Student: What sort of surface does the binder cover?

Tutor: A mostly helical patch, mixing aromatic, polar and acidic side chains, on a DUF4375 domain-containing protein from Aquimarina. Every structure and binding effect we discuss is computed, and none is measured.

Student: The target sequence is: MSISDLDQKWFDFTGQYVDKLNQNNGDWSQLTKEEQELAALWRLEMDVHNGGFLQFFTNWGIDCYEHAIRCLKKIGAKKSLDIIRSSFTVIDKYKEDKRLKAYFDLYKLISEDDHTQLDLLDNQYWELPDNIQELTFRVYQVR

The starting binder, a nanobody, is: QVQLVESGGGLVQPGRSLRLSCAASGYTGEPKRMAWYRQAPGKQRELVASIKDEDHIYYADSVKGRFTISRDNGKNTVYLQMNSLKPEDTAVYYCNVGVRFYWGQGTQVTVSS

Co-folded model of the target and the binder:
Amino acid sequence: MSISDLDQKWFDFTGQYVDKLNQNNGDWSQLTKEEQELAALWRLEMDVHNGGFLQFFTNWGIDCYEHAIRCLKKIGAKKSLDIIRSSFTVIDKYKEDKRLKAYFDLYKLISEDDHTQLDLLDNQYWELPDNIQELTFRVYQVR
Amino acid sequence: QVQLVESGGGLVQPGRSLRLSCAASGYTGEPKRMAWYRQAPGKQRELVASIKDEDHIYYADSVKGRFTISRDNGKNTVYLQMNSLKPEDTAVYYCNVGVRFYWGQGTQVTVSS
Repeated sequence: MSISDLDQKWFDFTGQYVDKLNQNNGDWSQLTKEEQELAALWRLEMDVHNGGFLQFFTNWGIDCYEHAIRCLKKIGAKKSLDIIRSSFTVIDKYKEDKRLKAYFDLYKLISEDDHTQLDLLDNQYWELPDNIQELTFRVYQVR
Repeated sequence: QVQLVESGGGLVQPGRSLRLSCAASGYTGEPKRMAWYRQAPGKQRELVASIKDEDHIYYADSVKGRFTISRDNGKNTVYLQMNSLKPEDTAVYYCNVGVRFYWGQGTQVTVSS
């Protein structure tokens, strides 16, 4: 199976749970625990590989993050898990900032040093330290 | 539907240069990140270089100073200028644009005497 075929199969598999989440107006409680994990993993992979962790957190928030780290732990993606936890530590510094009315405000609140740290973490994640696609299939289906 | 087409690979002697290009079509809008990865036989796919803009360029240590990534946003095209090629650069080179699952079919680069 080519790299493109494996990634497409993974996208189709995980994307059905994002469809379910969207059909339920973004209400995570309408999904089972495993469905939450796979929907969040799809969101993480889509957003981080496009615009990095800052894009992921501003679009999907802490709830999605919690489901995503549960998924990464379950599939054994230890290096990726460490990286996203480090990125959350950077974001979490702003949780009590009164100027933070929505996560989208982070784009203008994040200091230059924190932007640099997030850029470093993005590059580490983009190095593909875990084979998330294979790990996903190993845990959630046999193929 | 997003399509990525890599070109510019080939067989060259050590020390020579190649220029890879990857044209993306089917995107709505302009993708933020463009990147080149490579995979040698028996190895995992590795990041070679990525670019968001002139100030946000990344290179793997193994290619720093030899490879230059650039992009043409008007054509949604990413380039990899590969100078001073070494046998260890032998791999299939893949472009990746925007999101993880959009990959080209790859272009073979072989550096051999």

I number each chain sequentially, without an antibody scheme. Does binding survive the binder mutations Ser50Gln + Gly98Phe, in CDR2 and CDR3, intact?

Tutor: The starting design has no reliable pose, so neither residue has known partners. No, predicted binding weakens. The variant is just as hard to place, leaving no contacts to explain why.

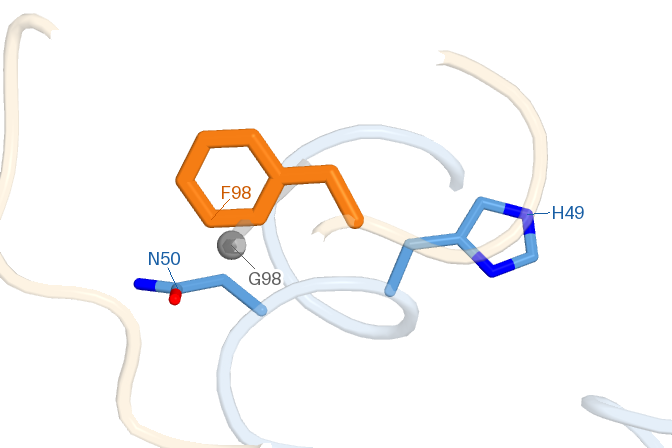
Gly98Phe near target His49 and Asn50, with old side chains gray, new ones orange and target residues blue. Throughout, dashed lines are the polar contacts of just the one model drawn; the discussion ignores those that don't recur across predictions.

Student: Is there any benefit from Lys52Asp + Phe101Tyr, also in CDR2 and CDR3?

Tutor: None, the pair is a predicted liability, and the pose stays uncertain. Reversing a charge might suit an acidic surface poorly, but neither mutation is isolated.

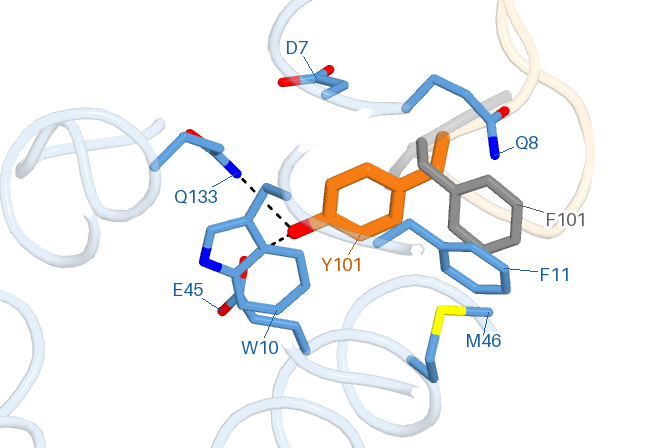
Phe101Tyr with target residues including Phe11, Glu45 and Met46.

Student: Does Arg33Ser + Gly98Ser, in CDR1 and CDR3, improve binding?

Tutor: No, it makes modelled binding worse, again without a trustworthy pose.

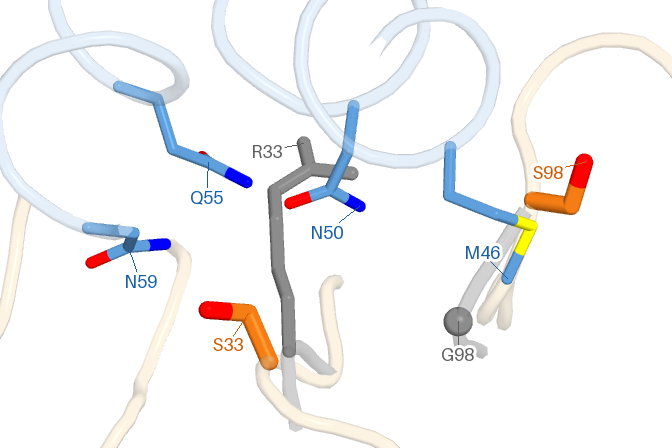
Arg33Ser + Gly98Ser near target Met46, Asn50, Gln55 and Asn59, with the old binder laid onto the new pose.

Student: Does binding hold up with Arg33Asn alone?

Tutor: No, it is predicted to weaken. No pose emerges, but this single mutation suggests that arginine's length or charge is useful.

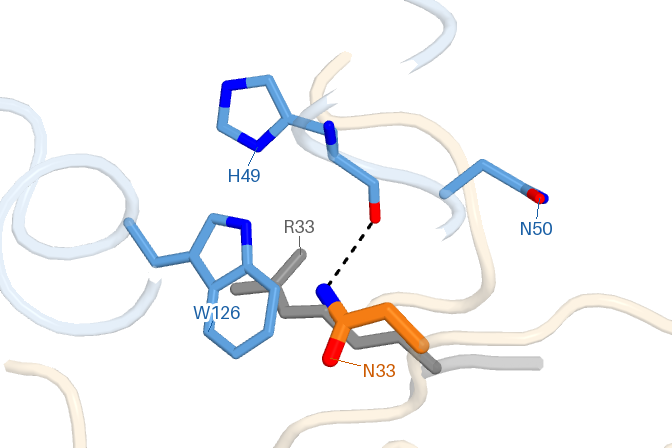
Arg33Asn near target His49, Asn50 and Trp126.

Student: Is anything gained from Arg33Thr + Ser50Phe + Phe101Leu, one in each CDR?

Tutor: No, it is a computed setback, with the placement still unresolved. The starting sequence remains the working design.

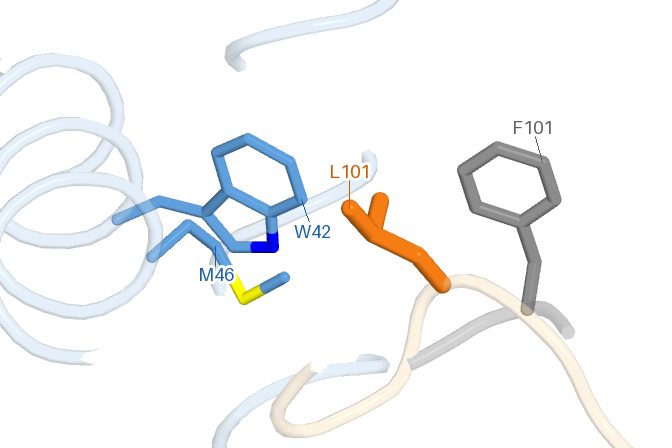
Phe101Leu near target Trp42 and Met46, with the old binder laid onto the new pose.

Student: Does Lys32Gly + Phe101Tyr, in CDR1 and CDR3, improve binding?

Tutor: Yes, predicted binding improves, and a credible pose appears. Gly32 makes a backbone hydrogen bond to target Asn50, while Tyr101 rests against target Gln8, Phe11 and Met46. Glycine may let the loop settle, though the same tyrosine was in an earlier losing pair and we cannot divide the credit. Both mutations enter the working design.

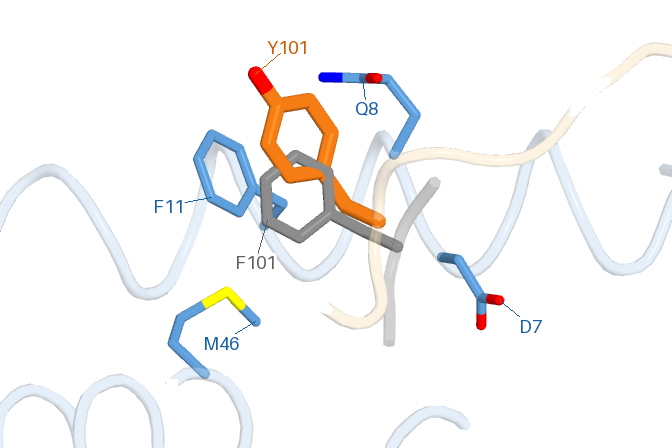
Phe101Tyr with target Asp7, Gln8, Phe11 and Met46.

Student: Thr28, in CDR1, has no lasting contact with the target. Does binding survive Thr28Asp intact?

Tutor: No, it weakens sharply in the prediction, and the pose becomes unreliable. Contacts don't explain this. The added negative charge may disturb the loop or repel the target.

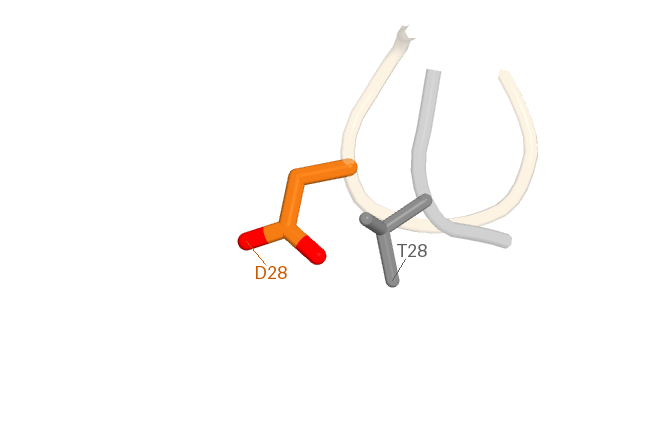
Thr28Asp, with the variant laid onto the earlier pose and no target residue close enough to draw.

Student: Is there any benefit from Tyr58Phe + Gly98Tyr?

Tutor: Tyr58, in CDR2, lies against target Asn123 and hydrogen-bonds to target Glu127. Gly98 shares a backbone hydrogen bond with target Asn50. There is no benefit, and modelled binding declines. Phe58 only grazes Asn123, Tyr98 leans on target Met46 and Asn50, and the pose shifts. Binder Val99 gains contacts, but framework Tyr37 and Leu47 lose theirs with target Trp126. The missing hydroxyl or the added bulk could be responsible.

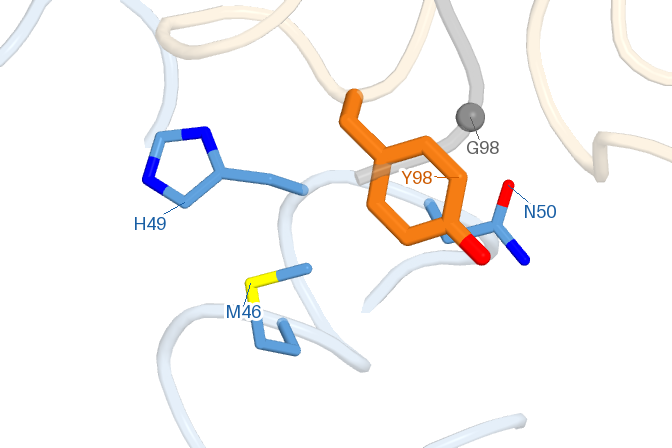
Gly98Tyr with target Met46, His49 and Asn50.

Student: Does Arg33Ala + Ser50Thr + Gly98Asn improve binding?

Tutor: Arg33 hydrogen-bonds to the backbone of target His49 and Asn50 and lies against target Trp126. Ser50 brushes target Asn123 and Trp126, and Gly98 has its bond to Asn50. No, predicted binding is far worse, with no dependable pose. Losing arginine's reach is a plausible cause, consistent with Arg33Asn, but the other mutations may contribute.

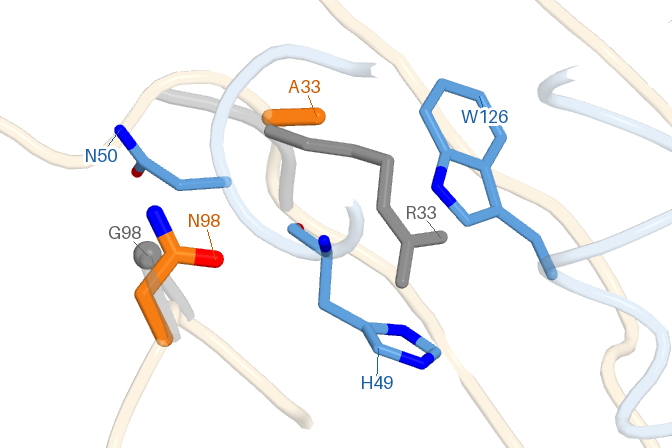
Arg33Ala + Gly98Asn near target His49, Asn50 and Trp126, with the variant laid onto the earlier pose.

Student: Does binding survive Glu54Arg + Arg100Phe + Tyr102Ile intact?

Tutor: Glu54, in CDR2, and Tyr102, in CDR3, have no stable partners. Arg100 forms salt bridges with target Asp7 and Glu45, hydrogen-bonds to target Gln133, and touches target His49 and Leu128. Yes, and predicted binding improves greatly. Phe100 keeps the His49 and Leu128 contacts, and Ile102 meets target Phe11. Binder Tyr101 now reaches target Trp10 and hydrogen-bonds to Glu45, although Gly98 loses its backbone bond. Better nonpolar packing may outweigh the salt bridges, and Arg54, still without a steady partner, may help through charge. All three join the working design.

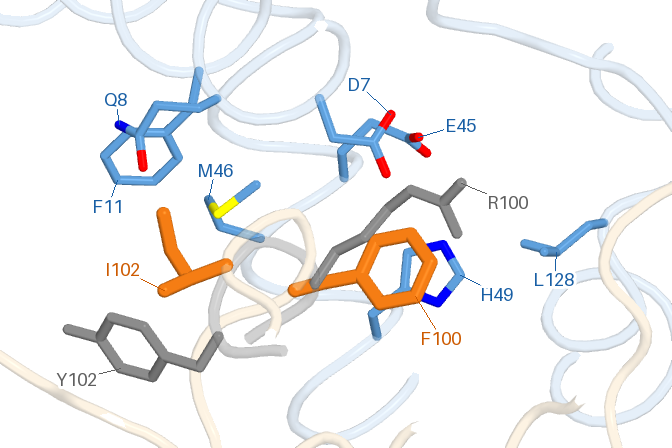
Arg100Phe + Tyr102Ile with target residues including Phe11, His49 and Leu128.

Student: Asp55, in CDR2, makes no persistent contact. Is there any benefit from Asp55Ser?

Tutor: Yes, a predicted benefit. Ser55 has no steady partner either, but its neighbor His56 now presses against target Asp122 and Trp126 and hydrogen-bonds to target Asn123. Removing a negative charge probably lets the loop approach this acidic helix. Ser55 stays in the working design.

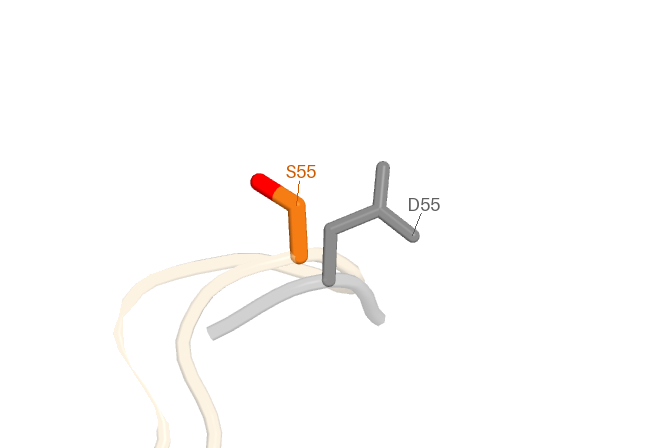
Asp55Ser, with no target residue close enough to draw.

Student: Does Ser50Asn + Phe100Tyr + Ile102Leu improve binding?

Tutor: Ser50 skims target Trp126, Phe100 sits against target His49 and Leu128, and Ile102 touches target Phe11. No, computed binding is much worse. Asn50 of the binder packs against Trp126, but Tyr100 trades Leu128 for target Asp7 and Met46, and Leu102 lets go of Phe11. Binder His56 and Tyr58 lose contacts too. The fit seems sensitive even to conservative swaps, though none can be singled out.

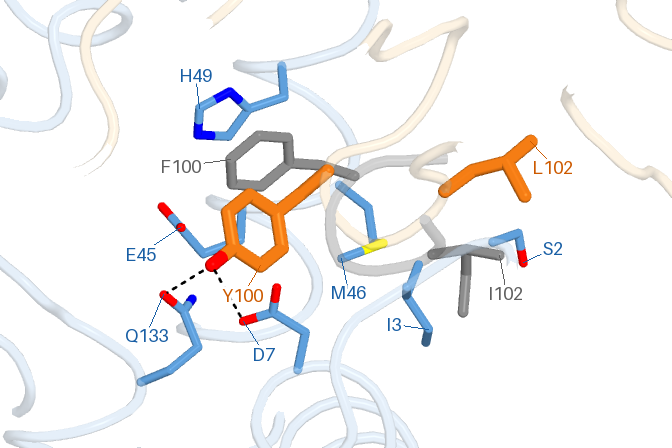
Phe100Tyr + Ile102Leu with target residues including Asp7, Met46 and His49.

Student: Gly32 bonds through its backbone to target Asn50. Does binding come through Gly32Ser intact?

Tutor: No, it weakens in the model. Ser32 keeps that bond and adds packing against Asn50, and binder Lys52 reaches target Trp126. However, binder Arg33 loses its packing with target His49, and His56 loses target Asp119 and Asp122. Even a small side chain here seems to nudge the neighboring loops out of place.

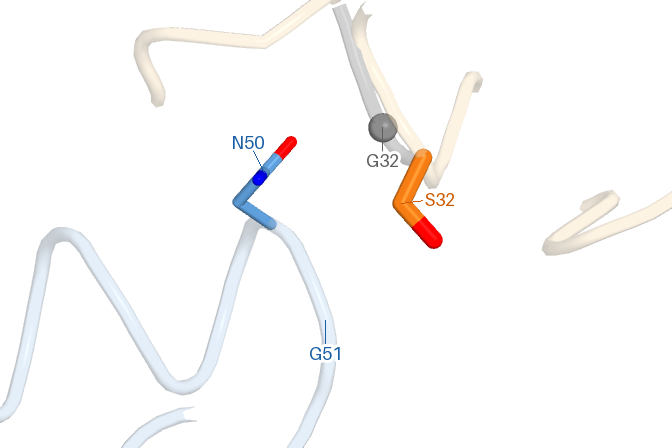
Gly32Ser with target Asn50 and Gly51.

Student: Is there any benefit from Gly32Lys + Arg at position 100 + Phe at position 101, that is, Gly32Lys + Phe100Arg + Tyr101Phe?

Tutor: Gly32 and Phe100 have the partners just described. Tyr101 touches target Asp7, Trp10, Phe11, Glu45 and Met46, and hydrogen-bonds to Glu45. None, it is a large predicted liability. Arg100 regains a salt bridge to Glu45, and binder Lys52 forms one with target Asp122, but Phe101 loses Trp10 and Glu45. Lys32 presses on target Asn50 and Gly51, and binder Arg33 and His56 suffer the same losses as with Ser32. The new salt bridges apparently cannot make up for the poorer fit.

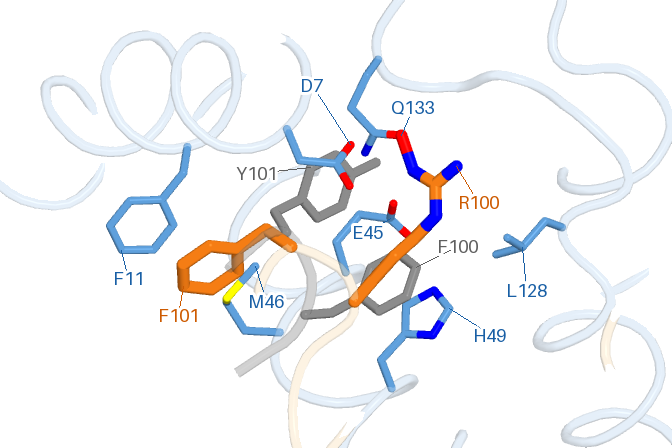
Phe100Arg + Tyr101Phe with target residues including Phe11, Glu45, His49 and Leu128.

Student: Does Arg33Trp + Tyr58Asn + Tyr101Ile improve binding?

Tutor: Arg33 holds target His49, Asn50 and Trp126, Tyr58 holds target Asn123 and Glu127, and Tyr101 spans the patch around target Phe11 and Glu45. No, predicted binding falls steeply, and no convincing pose remains. Replacing three hydrogen-bonding side chains together probably removes too much support.

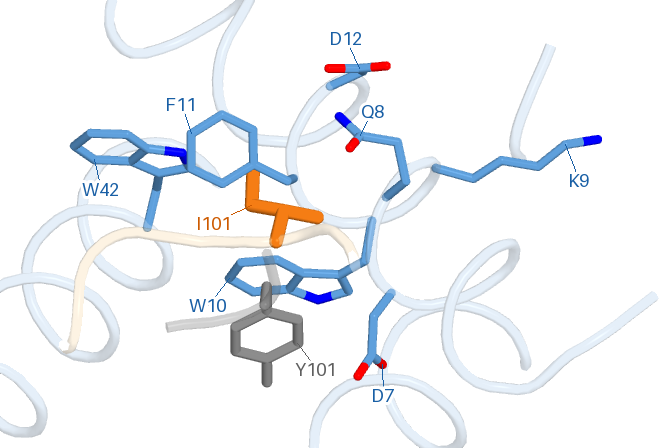
Tyr101Ile near target residues including Asp7, Trp10 and Phe11, with the variant laid onto the earlier pose.

Student: Which design comes out best?

Tutor: The one carrying Lys32Gly + Glu54Arg + Asp55Ser + Arg100Phe + Phe101Tyr + Tyr102Ile. It has a confident modelled interface and is predicted to bind far better than the start.

Its sequence is: QVQLVESGGGLVQPGRSLRLSCAASGYTGEPGRMAWYRQAPGKQRELVASIKDRSHIYYADSVKGRFTISRDNGKNTVYLQMNSLKPEDTAVYYCNVGVFYIWGQGTQVTVSS

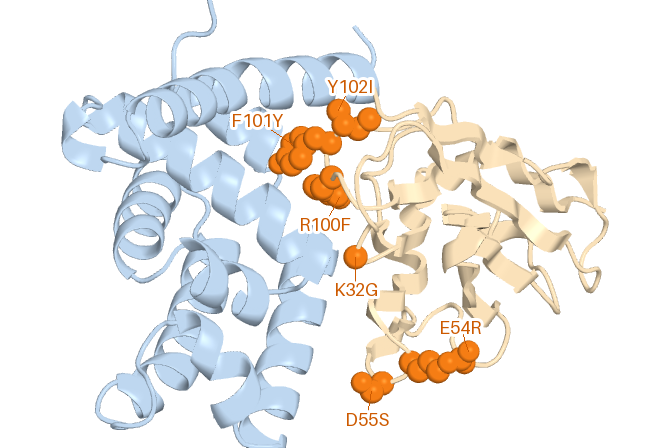
The final complex, with the target pale blue, the binder pale orange and side chains that differ from the start as orange spheres.

Student: So what does this target want from a binder?

Tutor: In CDR3, the predictions favor Phe100 against target His49 and Leu128, Val99 and Ile102 against target Phe11, and Tyr101, which combines aromatic packing with a hydrogen bond to target Glu45. In CDR1, they favor glycine at 32 and a long, charged arginine at 33, both bonded to target Asn50.

In CDR2, His56 and Tyr58 supply rings and hydrogen bonds along the target's stretch from Asp119 to Glu127. The framework contributes too: Tyr37 and Leu47 meet target Trp126, while Arg45 and Trp103 engage target Asp7.

The predictions disfavor acidic residues at binder positions 28 and 55, even a small side chain at 32, and replacing Arg33. Changes at 50 and 98 appear only in losing combinations, so the case against them is less certain.